Q: The target is a peptidase M23 domain-containing protein: MKNTLVPWILKILFGFIWLGGYGEERNIYSQASLFSQDARCIHLGVDIAQPASTPIYAPLNGRIHSFKNNDKPFDYGPTIILEHVLGDDDVHFYTLYGHLSLISLKDLSIGQSIEAGQIVGYIGEKTENGGWNPHLHFQIISDMDNMQGDYPGVASKAEALTMLHRCPDPQLILGFPEKPIIY

The starting design is a 65-residue minibinder: MDLEERIMRALLRGYLEAYFELKKEGSPEADEVIRRARRLFRRMSPSSQRRYRKFYRELRDEYER

The predicted pose of the binder on its target:
Amino acid sequence: MKNTLVPWILKILFGFIWLGGYGEERNIYSQASLFSQDARCIHLGVDIAQPASTPIYAPLNGRIHSFKNNDKPFDYGPTIILEHVLGDDDVHFYTLYGHLSLISLKDLSIGQSIEAGQIVGYIGEKTENGGWNPHLHFQIISDMDNMQGDYPGVASKAEALTMLHRCPDPQLILGFPEKPIIY
Amino acid sequence: MDLEERIMRALLRGYLEAYFELKKEGSPEADEVIRRARRLFRRMSPSSQRRYRKFYRELRDEYER
């Protein structure tokens, strides 16, 4: 963890723009939103605007837990999930990187070691990332609940308290000096 | 201790160790690292703060020898 943590942190500090905050209520327009009262959902991660092809660096040492192209419209697209076991107390958690490029999934192996500062993947273009303007969806997850390559990125209002507890604030890892101002 | 506090402890340790390595090298990045460490420290429980204030002083004394 030591020397590799610092270079990655410095790279992530410069030139980012929040698109969506942790715990933010979202009016998600989905194929089912016209028929459902659950269109208002609570965001479990953060969305960070960056151009397509922007490299994404691992924040911490870890291993590839799973990966998948979640290629339904308005889903994550190419997704990588890292497992982390850190510190003297062996704290165990996961990080999720959504809306990546297809090339980001090439030649990956489950269990593959990833060092802090190593490239995890690249932000994908709209045509490959689930249909979104290019950005990173970044999320911390306490337990994958036997899921592979996917995890809920939003929770209904009814489940929000539980799910926000299970998905801690990404700011713990990102460490930006202040929260984004309401847009 | 909940997961959030455990993650903060692991990260703070890494920040403090990196800070003194960067200081030893004269790197300007040390200032940003210690600012991040302070922001994290402020979020921690009082018991974690006491533990990592002590840890900070131990690292400082080692690097100033």
């Amino acid at each position: 963890m030591k020397n590799t943590l610092v270079p990655w942190i410095l790279k992530i500090l410069f030139g980012f723009i929040w698109l969506g905050g942790y715990g933010e209520e979202r009016n998600i327009y989905s194929q089912a939103s016209l028929f459902s009262q659950d269109a208002r959902c609570i965001h479990l991660g953060v969305d960070i605007a960056q151009p397509a092809s922007t490299p994404i660096y691992a924040p911490l040492n870890g291993r590839i837990h799973s990966f998948k192209n979640n290629d339904k419209p308005f889903d994550y697209g190419p997704t990588i999930i890292l497992e982390h076991v850190l510190g003297d107390d062996d704290v165990h958690f996961y990080t999720l990187y959504g809306h990546l490029s297809l090339i980001s999934l090439k030649d990956l192996s489950i269990g593959q070691s990833i060092e802090a500062g190593q490239i995890v993947g690249y932000i994908g273009e709209k045509t490959e990332n689930g249909g979104w303007n290019p950005h990173l969806h970044f999320q911390i997850i306490s337990d994958m609940d036997n899921m592979q390559g996917d995890y809920p990125g939003v929770a209904s209002k009814a489940e929000a308290l539980t799910m926000l507890h299970r998905c801690p604030d990404p700011q713990l890892i990102l460490g930006f000096p202040e929260k984004p101002i309401i847009y | 201790m909940d997961l959030e506090e455990r993650i903060m402890r692991a990260l703070l340790r890494g920040y403090l160790e990196a800070y003194f390595e960067l200081k030893k090298e004269g790197s300007p990045e040390a200032d940003e690292v210690i600012r991040r460490a302070r922001r994290l420290f402020r979020r921690m429980s009082p018991s974690s703060q006491r533990r990592y204030r002590k840890f900070y002083r131990e690292l400082r004394d080692e690097y100033e020898r």

Where does it sit?

A: On a largely hydrophobic patch that includes the target's Leu172 and Ile173 in a short helix, Phe93 in a strand, and surrounding loops. Every structure and effect on binding described here comes from computation, not experiment.

Q: The first round is L11S+R35E+R36S. Binder Leu11 touches target Leu60 and Ile173, Arg35 has no lasting contact, and Arg36 meets target Ile9 and hydrogen-bonds to the Leu174 backbone. Do these edits improve recognition?

A: Yes, predicted recognition improves greatly, and this becomes the reference. The binder shifts, with Ser11 hydrogen-bonding to the target backbone at Ile173 and Ser36 at Gly175, while Glu35 stays free. Smaller side chains may let the helices settle closer, though no single edit can take the credit.

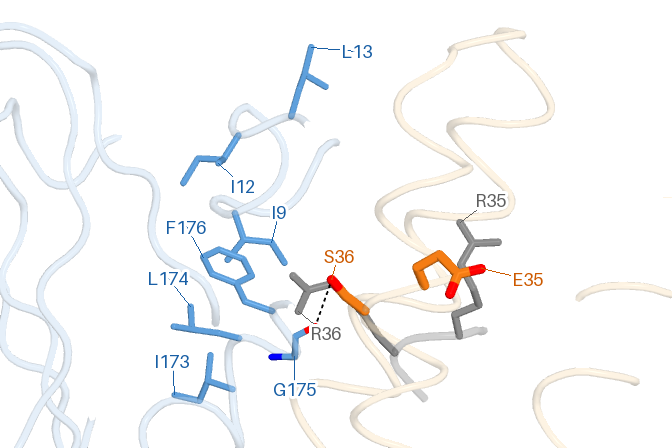
R36S and R35E with target Ile9, Leu174 and Gly175; old side chains are gray, new ones orange and target residues blue. Dashes in these pictures mark polar contacts in a single prediction; the discussion ignores those that don't recur across predictions.

Q: Next is E25Q+V33T. Binder Glu25 has no regular partner, and Val33 rests on target Leu10. Would this variant bind less well than the reference?

A: No, it is predicted to bind about as well, and the reference stands. Neither new residue keeps a contact, suggesting that the one with target Leu10 matters little.

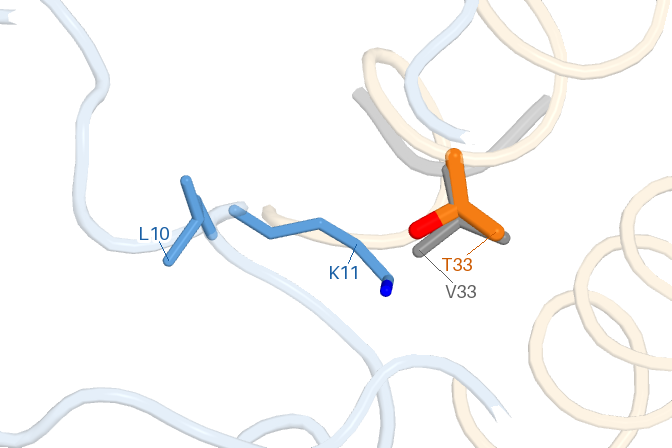
V33T with target Leu10 and Lys11.

Q: In A10F+R39L, binder Ala10 grazes target Leu60 and Leu86, while Arg39 hydrogen-bonds to the target's Gly175 backbone and lies along Phe176 and Pro177. If made, would this variant lose grip?

A: Yes, its modelled grip loosens sharply. Phe10 reaches target Asn3 and Leu86, Leu39 keeps only Gly175, and the binder shifts, losing its Ser11 bond. Crowding or the reduced loop contact could be responsible.

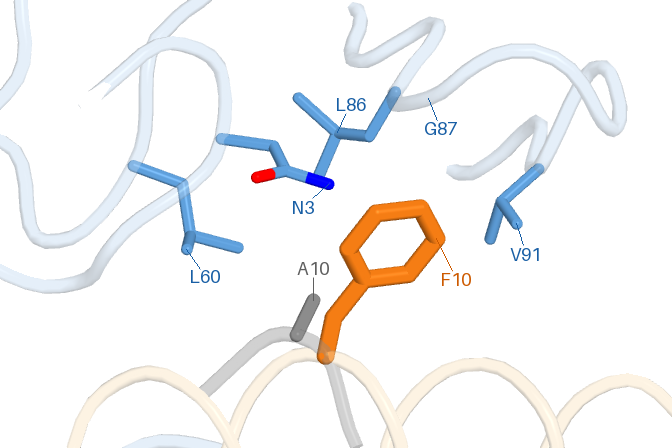
A10F with target Asn3, Leu60 and Leu86.

Q: Binder Ser36 bonds to target Gly175, Leu40 touches target Leu172 and Gly175, and Arg43 forms a salt bridge with target Asp169. Tighter or looser after S36F+L40A+R43P?

A: Much looser, by prediction. The binder moves, Phe36 meets target Leu13, and Ala40 and Pro43 make no lasting contact. The second helix probably loses its seating, and proline may also distort it.

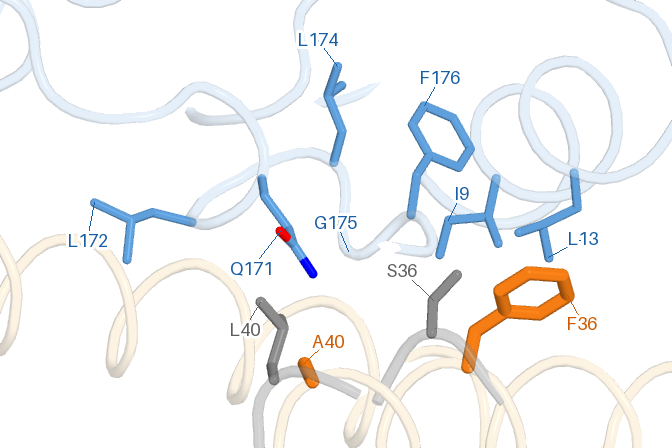
S36F and L40A with target Leu13, Leu172 and Gly175.

Q: Binder Glu4 touches target Pro168 and Leu172, Arg6 pairs with target Asp89 and touches Val91, and Arg39 lines the target's Gly175 loop. How does E4P+R6F+R39N fare against the reference?

A: It is predicted to fare worse. Pro4 keeps target Leu172, Phe6 touches its old partners without the salt bridge, and Asn39 holds only target Gly175. The binder's Ser11 bond also goes. Losing the arginines' charge and reach is a plausible cause.

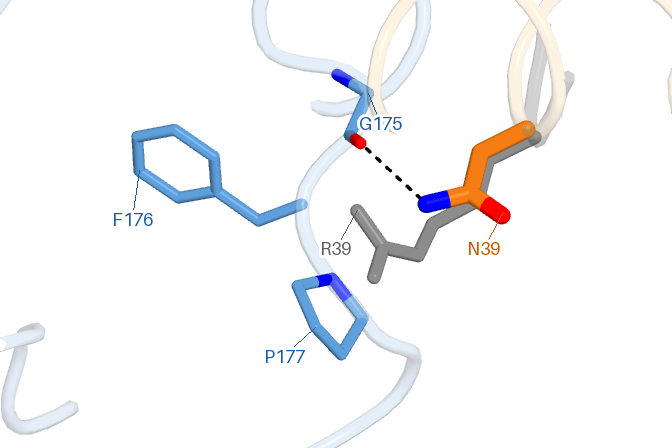
R39N with target Gly175, Phe176 and Pro177.

Q: Binder Ile7 nestles among target Phe93, Leu172 and Ile173, Leu22 brushes target Val6, and Val33 meets target Leu10. Does I7V+L22A+V33E improve recognition?

A: No, computed recognition worsens greatly. Val7 keeps the same partners, Ala22 loses touch, and Glu33 skims target Leu5, Pro7 and Trp8. Thinner packing, or a charge beside hydrophobic residues, may explain it.

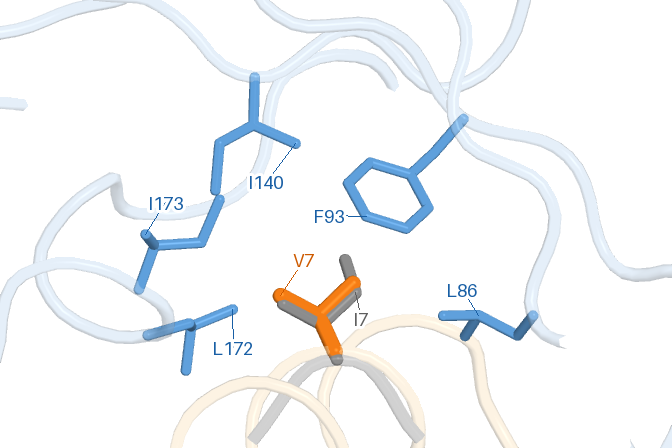
I7V with target Phe93, Leu172 and Ile173.

Q: Binder Leu3 lies against target Phe93 and Ser142, and Arg43 pairs with target Asp169. Would L3I+R43Y bind less well than the reference?

A: Yes, far less well in the prediction. Ile3 keeps only target Ser142, and Tyr43 trades the salt bridge for a faint contact with target Pro177. The binder shifts, and its Ser11 bond moves to target Leu172. Isoleucine, branched near the backbone, may fit poorly, but its effect is not isolated.

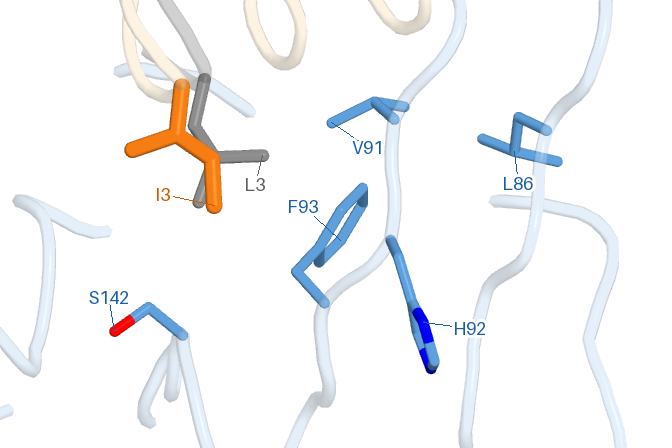
L3I with target Phe93 and Ser142.

Q: Binder Met8 rests on target Leu172, and Ala10 just reaches target Leu60 and Leu86. If M8F+A10S were made, would it lose grip?

A: Yes, its grip is expected to loosen considerably. The new residues keep the same partners, so their contacts do not explain the drop. Elsewhere, binder Ser11 swaps target Ile173 for Leu172, and binder Tyr15 leaves target Leu174.

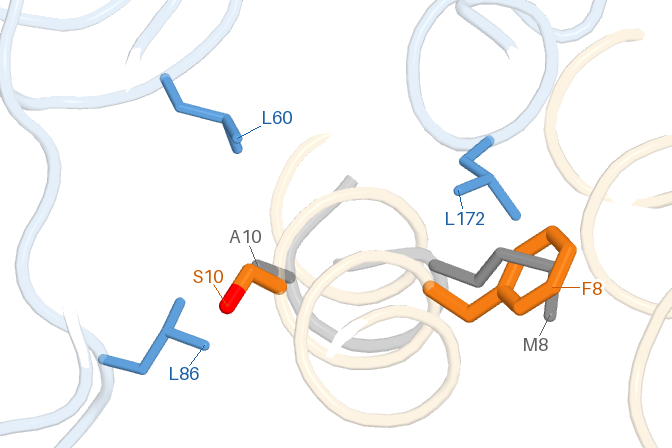
A10S and M8F with target Leu60, Leu86 and Leu172.

Q: Binder Glu4 sits on target Pro168 and Leu172, with Ala10 at the edge of target Leu60 and Leu86. Tighter or looser after E4Y+A10V?

A: Looser, as modelled. Tyr4 adds a hydrogen bond to the target's His165 backbone, and Val10 presses more fully on both leucines, but binder Ser11 loses its bond. Added bulk may disturb the fit nearby.

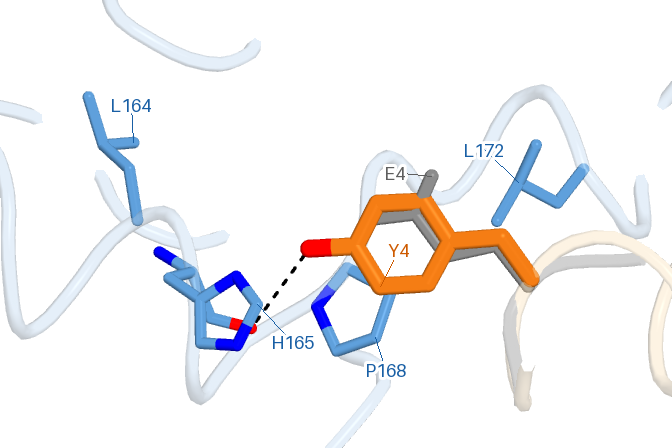
E4Y with target His165, Pro168 and Leu172.

Q: Binder Glu25 is unengaged, and Ser36 bonds to target Gly175. How does E25D+S36H fare against the reference?

A: About equally in predicted binding, so the reference stays. Asp25 hydrogen-bonds to target Thr4, and His36 to the target backbone at Leu174 and Gly175. Histidine seems to fit, but new polar contacts may only repay the cost of shedding water.

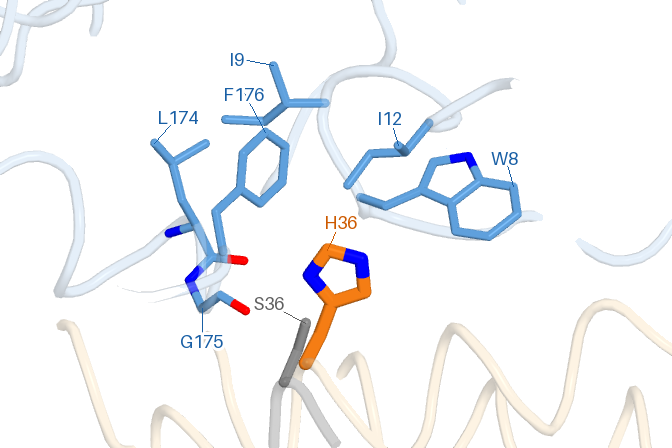
S36H with target Leu174, Gly175 and Phe176.

Q: Binder Leu3 touches target Phe93 and Ser142, Glu21 has no stable contact, and Ser36 holds target Gly175. Does L3V+E21L+S36W improve recognition?

A: No, predicted recognition is far worse. Val3 only grazes target Val91 and Ser142, Leu21 stays free, and Trp36 touches target Leu10 and Gly175 without a hydrogen bond. Valine may be too short, or tryptophan too large.

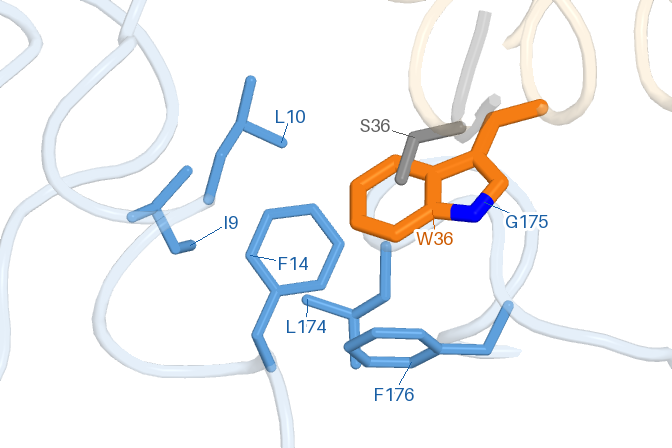
S36W with target Leu10 and Gly175.

Q: L3Y+E32M+S36V changes binder Leu3 and Ser36 again, from those same contacts, along with Glu32, which skims target Leu10 and Phe14. Would it bind less well?

A: No, about as well by computation, and it is not kept. The binder shifts. Tyr3 meets target Val91, Ser142 and Pro168 and bonds to the His92 backbone, Met32 settles on target Leu10 and Phe14, and Val36 touches target Gly175. These gains may offset losing the binder's Ser36 bond.

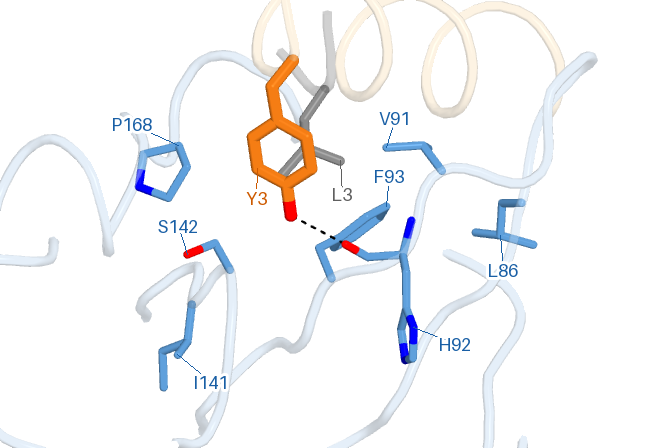
L3Y with target Val91, His92, Ser142 and Pro168.

Q: Binder Ser11 hydrogen-bonds to the target's Ile173 backbone, while Glu21 has no partner. If S11A+E21L were made, would it lose grip?

A: Yes, its predicted grip loosens. Ala11 still touches target Ile173 but lacks the hydroxyl for the bond. Since Leu21 stays off the target, that loss is the likelier cause.

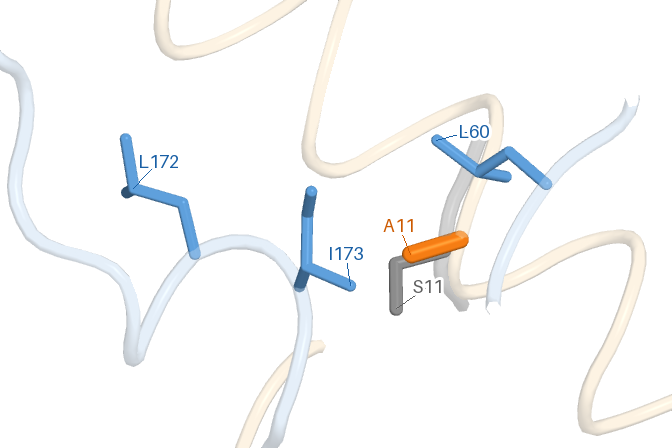
S11A with target Leu172 and Ile173.

Q: Binder Glu4 contacts target Pro168 and Leu172, and Leu40 contacts target Leu172 and Gly175. Tighter or looser after E4P+L40I?

A: Tighter, by prediction, and this becomes the reference. Pro4 keeps target Leu172 and Ile40 keeps target Gly175, so no new contact explains the gain. Proline can suit a helix's first turn, but it also appeared in a losing round, and neither edit is tested alone.

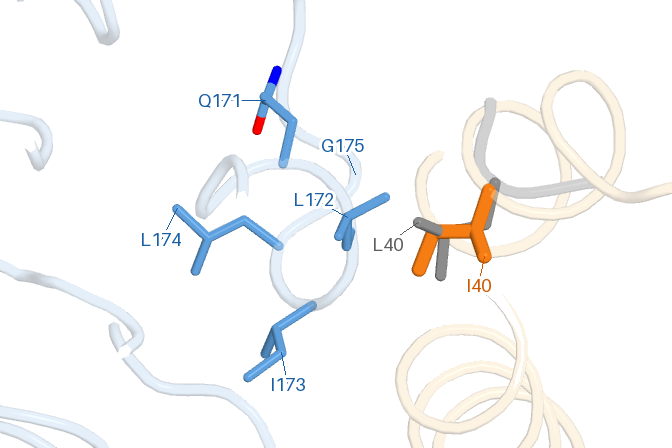
L40I with target Leu172 and Gly175.

Q: Binder Gly14 brushes target Pro7, and Arg43 pairs with target Asp169. How does G14H+R43V fare against the new reference?

A: It is predicted to fare about equally and is not adopted. His14 meets target Pro7 and Leu60, Val43 meets target Ile181, and the binder's N-terminal end engages target Tyr183. These contacts may compensate for the lost salt bridge.

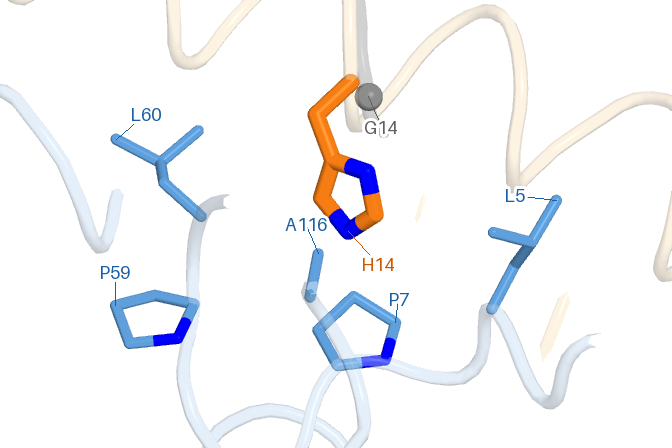
G14H with target Pro7 and Leu60.

Q: Which design comes out best?

A: The one carrying E4P+L11S+R35E+R36S+L40I, predicted to bind far better than the start, with a confidently modelled interface: MDLPERIMRASLRGYLEAYFELKKEGSPEADEVIESARRIFRRMSPSSQRRYRKFYRELRDEYER

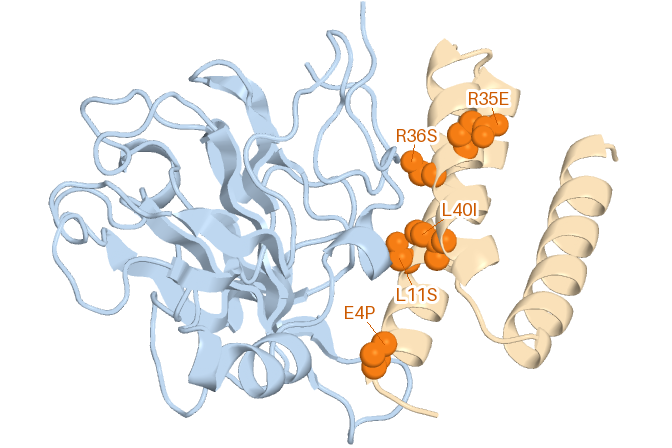
The final complex, with the target pale blue, the binder pale orange and side chains that differ from the start as orange spheres.

Q: What does this target want from a binder?

A: The predictions favor hydrophobic packing beside hydrogen bonds to the target's backbone. On the binder's first helix, Leu3, Pro4, Ile7 and Met8 cover the patch around target Phe93 and Leu172, while a small hydrogen-bond donor, Ser11, reaches target Ile173.

On the second helix, they favor compact Ser36 and long Arg39 bonding to target Gly175, with hydrophobic Ile40 alongside. Binder Arg43 pairs with target Asp169, though that appears replaceable. Tyrosine at binder position 3 and histidine or valine at 36 are tolerated in the combinations tried.

They disfavor designs with isoleucine or valine at binder position 3, anything larger than alanine at 10, no hydroxyl at 11, phenylalanine or tryptophan at 36, or a shorter side chain at 39. Because the edits come in groups, each of these preferences remains an inference.